Scientist: The target is a nucleotidyltransferase domain-containing protein from Gemmatimonadota: MHPAVLERIVRQIVEIAHPERIILFGSAARGEMGPHSDVDLLVVKAGDYLRRALAERIYIELDVDEAVDVVIATPEDLERYGDSFALVYYPALREGREVYRAA

The starting nanobody, numbered sequentially along its chain, is: QVQLVESGGGLVQPGGSLRLSCAASGFTLRDYYMSWVRQAPGEGFEWVSSILPAGSIYDGDSAKGRFTTSRDDAKNTLYLQMSNLQPEDTGVYYCATAPRGGVGPEDFSWGQGTQVTVSS

Computed backbone of the complex, before any changes:
């Protein structure tokens, strides 16, 4: 994926969600994207919010051509469940690349 | 209203194959994370694989090279094709699902599980 495309995706998510971190994982993080590959992102945001509502807002408001999947977690979620079963963010924590961190 | 029903488990000899199914109702698979999780007797849960709403598949260490996850949107069903099964793969296999934004065990809906036993 072209770096400028990734930067545009990240900028939009930052404006929508104001996260602490964004981690790119999967084929895009490995530099192995094809024309039909998804962009998989773990969005780490602290605070009290409805994760499903935030994910839906990102899905609705994101203005890009790429297929983007976001997984939303709080820092506490990652601490409690980082090695746990059924966790879609396990690959992000092991093999992901941090593409945004708030100052 | 979310319901998941696993099937296809059974007794198989080492080196054998099984295909597990998870029939889902009450939701559309494309909007949900789907996972296979297993639990060996006396052990904790182990993540086997996940499929993300847009279709990316992620395999746990135990699944790589031997298990294939897929879904059939027309049948609203998730599959796990298992090959070269070994006694260490014995356990109850669950499918689990959460909407976008779900992250912890409490956000997931679980099936009842299907037993897989690998024994001579």
């Amino acid at each position: 994926m072209h770096p400028a495309v990734l930067e545009r995706i990240v900028r939009q998510i930052v404006e929508i969600a104001h996260p602490e971190r964004i981690i790119l994982f999967g084929s895009a993080a490995r530099g192995e994207m094809g024309p039909h590959s998804d962009v998989d992102l773990l969005v780490v945001k602290a605070g009290d919010y409805l994760r499903r509502a935030l994910a839906e807002r990102i899905y609705i408001e994101l203005d890009v051509d790429e297929a983007v999947d976001v997984v939303i977690a709080t820092p506490e979620d990652l601490e409690r469940y980082g090695d746990s079963f059924a966790l879609v963010y396990y690959p992000a924590l092991r093999e992901g690349r941090e593409v945004y961190r708030a100052a | 209203q979310v319901q998941l029903v696993e099937s296809g488990g059974g007794l198989v000899q080492p080196g054998g194959s099984l295909r597990l199914s998870c029939a889902a109702s009450g939701f559309t698979l494309r909007d949900y994370y789907m996972s296979w999780v297993r639990q060996a007797p006396g052990e904790g849960f182990e993540w086997v694989s996940s499929i993300l709403p847009a279709g990316s598949i992620y395999d746990g260490d135990s699944a790589k090279g031997r298990f294939t996850t897929s879904r059939d949107d027309a049948k609203n069903t998730l599959y796990l094709q298992m090959s070269n099964l070994q006694p260490e793969d014995t356990g109850v296999y669950y499918c689990a699902t959460a909407p976008r934004g779900g992250v912890g065990p409490e956000d997931f809906s679980w099936g009842q599980g299907t037993q897989v036993t690998v024994s001579s």

Colleague: Every structure and outcome here comes from computer prediction, with nothing measured in a lab.

Scientist: The first round puts phenylalanine in place of binder Tyr33 and isoleucine in place of Leu52. Tyr33 hydrogen-bonds to the target's Val70 backbone and rests against Val71 and Val88, while Leu52 meets target Phe25, Asp69 and Val88. What happens?

Colleague: The pair ranks lower, so the start remains our baseline. No reliable binding pose emerges. Losing the tyrosine hydroxyl may matter, but the two mutations can't be separated.

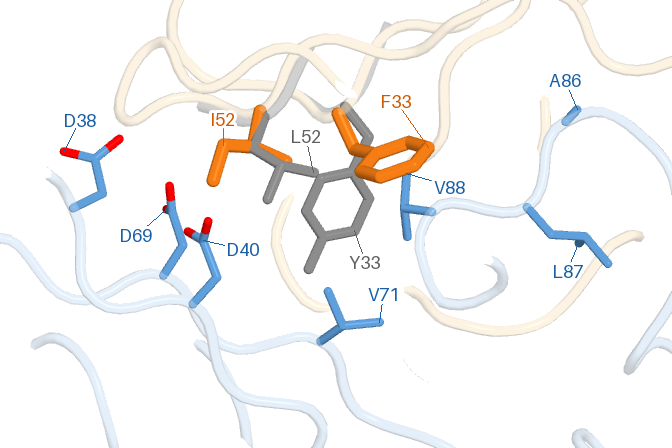
Phenylalanine at 33 and isoleucine at 52, overlaid on the earlier pose near target Asp69, Val71 and Val88, with old side chains gray, new ones orange and target residues blue. In every panel, a dashed line is a polar contact in that particular model; some don't hold up in repeat predictions, and the text doesn't count them.

Scientist: What about arginine in place of Tyr58, in the binder's CDR2 loop? The tyrosine lies against target Phe25, Gly26 and Pro91 and hydrogen-bonds to Asp40.

Colleague: That is predicted to be harmful, and the baseline stays. The nanobody's placement becomes uncertain. Arginine could pair with an aspartate, but probably replaces the ring's packing poorly.

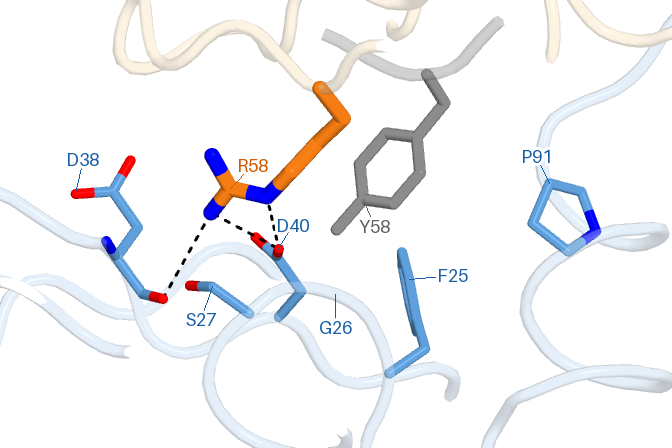
Arginine in place of Tyr58, with target Phe25, Gly26, Asp40 and Pro91.

Scientist: And methionine in place of Gly101 in CDR3, which only grazes target Arg51, Arg52 and Ala55?

Colleague: The modelled interaction gets weaker, so glycine stays. Without a dependable pose, I can only suggest that the loop needs glycine's small size or flexibility.

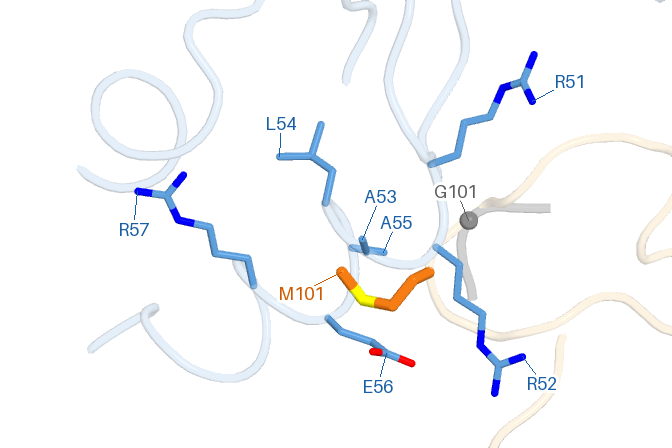
Methionine in place of Gly101, overlaid on the earlier pose near target Arg51, Arg52 and Ala55.

Scientist: Next is isoleucine in place of Leu29, a CDR1 residue with no consistent target contact.

Colleague: It ranks higher and becomes the baseline. Ile29 makes no consistent contact either. Elsewhere, binder Trp47 trades target Phe85 for Leu87, binder Pro53 meets target Asp69, and binder Phe108 leaves target Ala86. The loops may settle differently, but the contacts don't explain the gain.

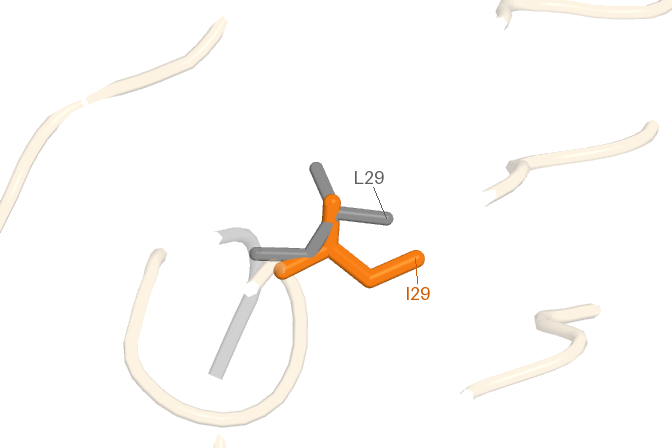
Isoleucine in place of Leu29, with no target residue near enough to draw.

Scientist: Now take isoleucine in place of Tyr33 and threonine in place of Ile57. Tyr33 still touches the target's three valines, while Ile57 in CDR2 has no lasting contact.

Colleague: Together they are computed to be favorable, and both carry forward. Ile33 keeps target Val71 and Val88 without the hydrogen bond to Val70, and binder Asp31 and Tyr32 now reach target Arg52. A compact hydrophobic side chain plausibly suits the valines, though Thr57 may contribute.

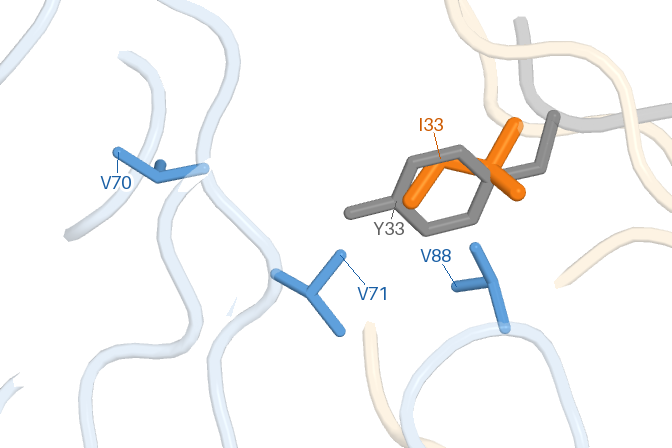
Isoleucine in place of Tyr33, with target Val70, Val71 and Val88.

Scientist: How about lysine in place of Leu52 and methionine in place of Val103? Leu52 now contacts target Asp40, Asp69 and Val88, and Val103 in CDR3 contacts target Asp77 and Tyr89.

Colleague: The modelled interaction gets much weaker, and neither is kept. There is no trustworthy pose. Burying lysine's charge may be costly even beside aspartates, or methionine may be too long.

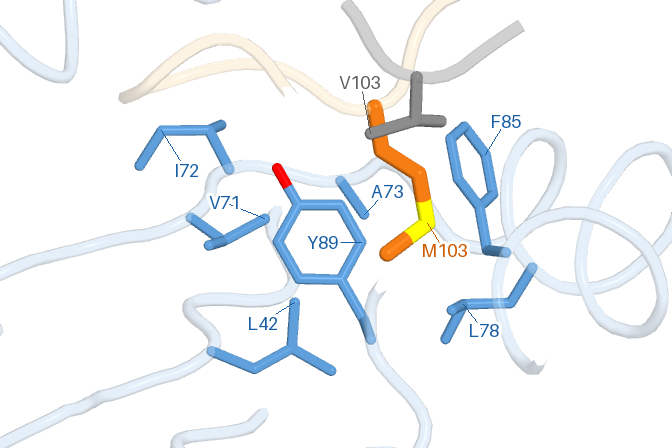
Methionine in place of Val103, with target Val71, Ala73 and Tyr89.

Scientist: This round has glutamate in place of Arg100 and leucine in place of Gly104, both in CDR3. Arg100 shares a backbone-to-backbone hydrogen bond with target Arg52, and Gly104 just brushes target Tyr81, Phe85 and Leu87.

Colleague: The combination is predicted to be helpful and joins the baseline. Glu100 keeps the backbone bond, Leu104 settles against target Asp77, Arg80 and Tyr81, and binder Gly55 gains a backbone hydrogen bond to target Asp38. Leucine probably fills space along that helix, and glutamate may suit the nearby target arginines, but neither mutation is isolated.

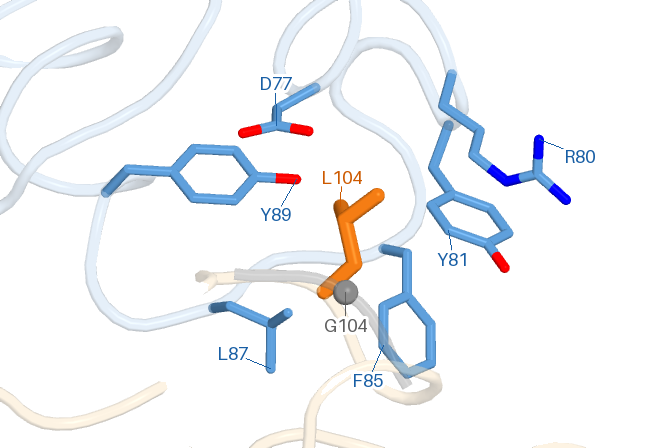
Leucine in place of Gly104, with target Asp77, Arg80 and Tyr81.

Scientist: In CDR2, what about valine in place of Ser50, which touches target Val88, and leucine in place of Tyr58, which spans target Phe25, Gly26, Asp40 and Pro91?

Colleague: That design ranks lower and is dropped. Val50 still meets target Val88, but Leu58 retains only target Phe25 and Pro91, losing the Asp40 hydrogen bond. With the arginine result, this suggests that tyrosine's ring and hydroxyl together suit the site, although Val50 may share the blame.

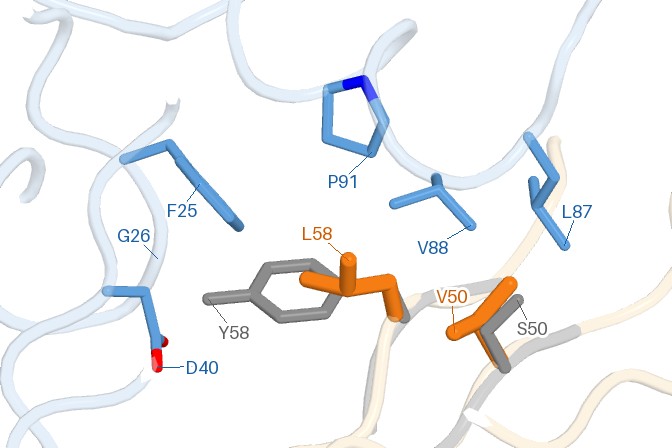
Leucine at 58 and valine at 50, with target Phe25, Asp40, Val88 and Pro91.

Scientist: And leucine in place of Gly102, a CDR3 residue that skims target Arg51?

Colleague: It is computed to be strongly unfavorable, so the baseline holds. Leu102 finds no stable partner. Binder Glu100 loses its backbone bond to target Arg52, and binder Ile33 and Leu52 lose target Val71 and Asp40, respectively. A side chain here may distort the loop and shift the nanobody.

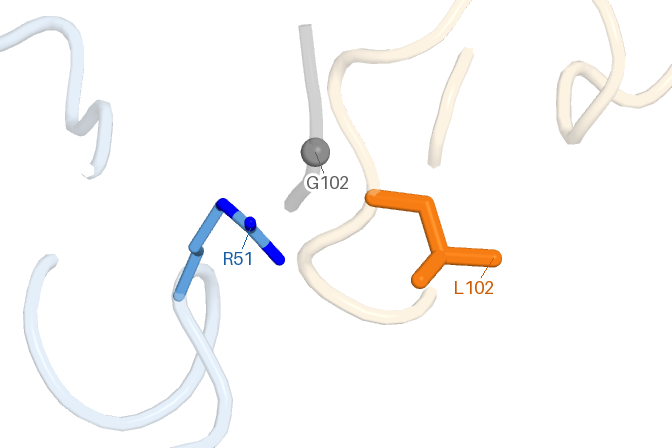
Leucine in place of Gly102, with target Arg51.

Scientist: Next come methionine in place of Ser50, beside target Val88, and tyrosine in place of Glu106. That CDR3 glutamate forms a salt bridge with target Arg80 and a hydrogen bond with Tyr81.

Colleague: They are predicted to be very harmful and aren't kept. Met50 adds a contact with target Pro91, but Tyr106 hardly reaches target Tyr81, and the salt bridge is gone. Binder Gly55 and Glu100 also lose their backbone bonds. The missing charge pair is a likely cause, as is methionine's bulk.

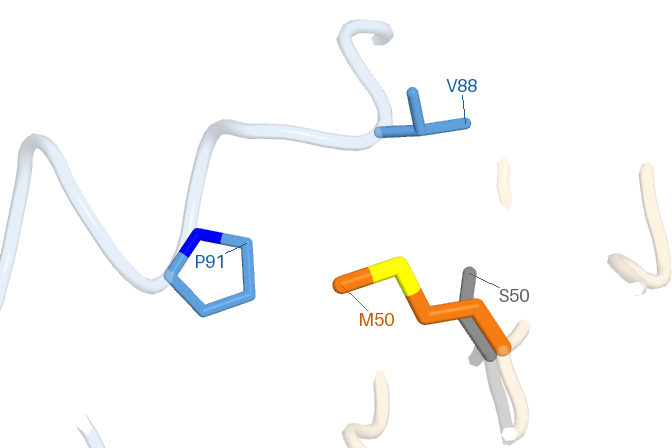
Methionine in place of Ser50, with target Val88 and Pro91.

Scientist: What of histidine in place of Tyr32 and valine in place of Ala54? Tyr32 in CDR1 leans on target Arg52. Ala54 in CDR2 touches target Asp38 and makes a backbone hydrogen bond to Asp69.

Colleague: This variant ranks far lower, leaving the baseline unchanged. Its pose is unresolved. Valine might crowd the CDR2 turn, or histidine might cover the arginine less well.

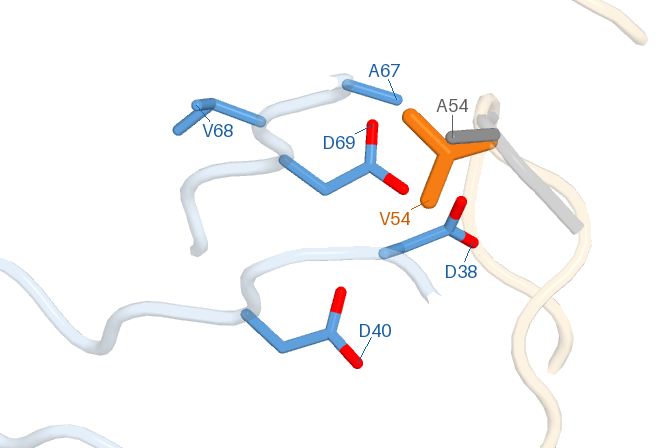
Valine in place of Ala54, overlaid on the earlier pose near target Asp38 and Asp69.

Scientist: Then there is tyrosine in place of both Leu52, against target Asp40 and Asp69, and CDR3's Phe108, against target Leu87.

Colleague: A much weaker modelled interaction results, so both are discarded. No convincing pose is found. The ring may be too large at 52, or the added hydroxyl at 108 may sit badly beside a leucine.

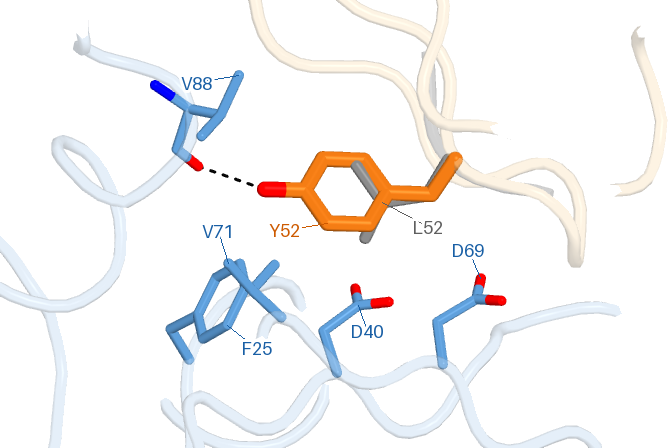
Tyrosine in place of Leu52, with target Phe25, Asp40, Asp69 and Val88.

Scientist: And tryptophan alone in place of Leu52, by those same target aspartates?

Colleague: It is computed to be highly unfavorable, and leucine stays. Again the placement is unreliable, but here a single mutation is responsible. Every variant changing this position ranks lower, including the one with isoleucine, so leucine's shape may matter as well as its size.

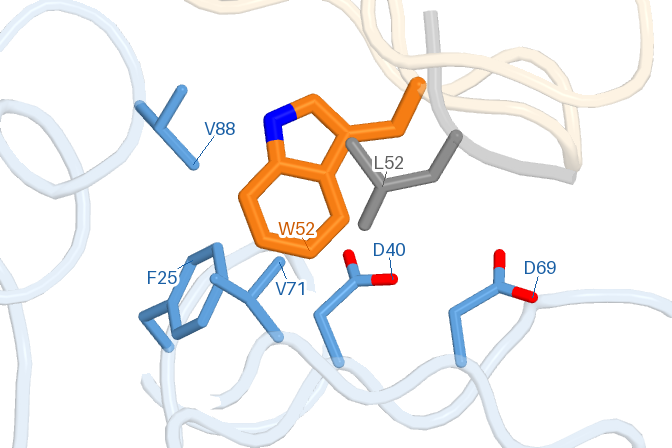
Tryptophan in place of Leu52, with target Phe25, Asp40, Asp69 and Val88.

Scientist: What about tyrosine in place of Ile33 and glycine in place of Leu104, restoring the starting residues? Ile33 sits on target Val71 and Val88, and Leu104 on target Asp77, Arg80 and Tyr81.

Colleague: The reversal is predicted to be harmful and isn't adopted. Tyr33 holds only target Val88, and Gly104 scarcely meets target Tyr81. Lost packing at either site could account for it.

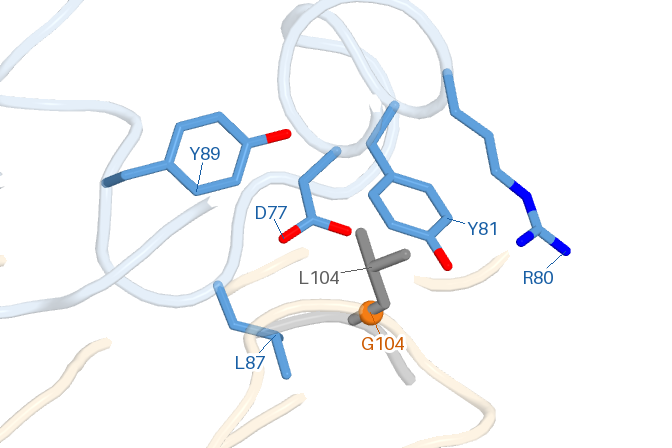
Glycine in place of Leu104, with target Asp77, Arg80 and Tyr81.

Scientist: Now there is tyrosine in place of Gly102, near target Arg51, and glutamine in place of Leu104, on that same Asp77, Arg80 and Tyr81 patch of the target.

Colleague: The pair ranks much lower and is set aside. Tyr102 does lie against target Arg51, but Gln104 keeps only target Tyr81, and binder Gly55 loses its bond to target Asp38. Reduced packing, a strained loop or both may outweigh the new contact.

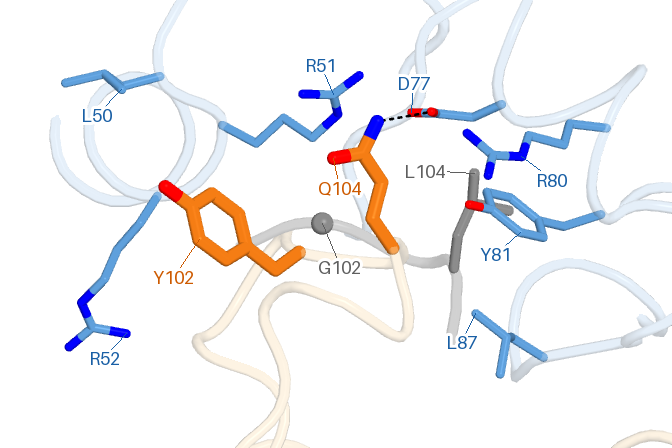
Glutamine at 104 and tyrosine at 102, with target Arg51, Asp77, Arg80 and Tyr81.

Scientist: How does threonine fare in place of Gly102, with its faint contact to target Arg51?

Colleague: The modelled interaction gets far weaker, so glycine remains. Threonine grazes the same arginine, and the contacts don't explain the drop. Since leucine and the tyrosine-bearing pair also fare badly, the loop may need a backbone shape that only glycine adopts easily.

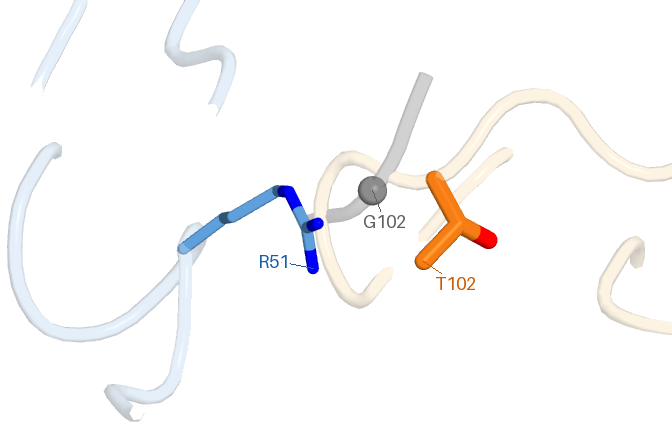
Threonine in place of Gly102, with target Arg51.

Scientist: Which design comes out best overall?

Colleague: The one carrying Ile29, Ile33, Thr57, Glu100 and Leu104. It ranks far higher than the start, with moderate confidence in its predicted interface. Its sequence is: QVQLVESGGGLVQPGGSLRLSCAASGFTIRDYIMSWVRQAPGEGFEWVSSILPAGSTYDGDSAKGRFTTSRDDAKNTLYLQMSNLQPEDTGVYYCATAPEGGVLPEDFSWGQGTQVTVSS

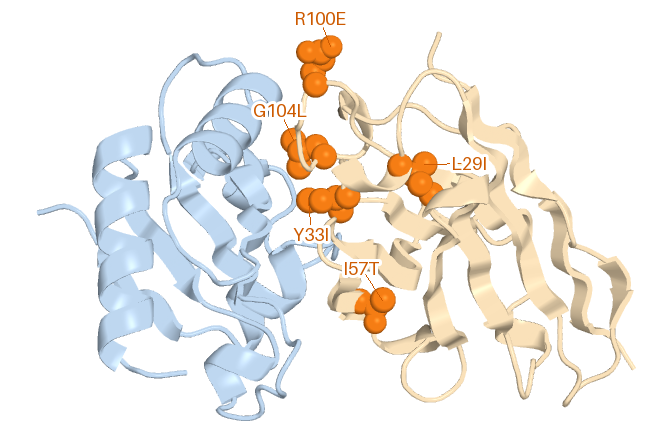
The whole final complex, with the target pale blue, the binder pale orange and side chains that differ from the start as orange spheres.

Scientist: So what does this target want from a binder?

Colleague: The predictions favor hydrophobic cover around target Val71 and the stretch from Phe85 to Pro91, supplied by binder Ile33, Pro105, Phe108 and the framework's Phe45 and Trp47. At the target's acidic Asp38, Asp40 and Asp69, they favor an uncharged, close-fitting CDR2: leucine at 52, small hydrogen-bonding residues at 54 to 56, and tyrosine at 58.

Around target Arg80 and Tyr81, they favor binder leucine at 104 for packing and glutamate at 106 for a salt bridge. Target Arg52 is held by binder Tyr32 and by backbone bonds involving binder Asp31 and Glu100. Isoleucine at 29 seems to help indirectly. Several of these preferences rest on paired mutations or on contacts alone. The clearest warnings, from single mutations in the binder, are against tryptophan at 52, arginine at 58, and adding a side chain at Gly101 or especially Gly102.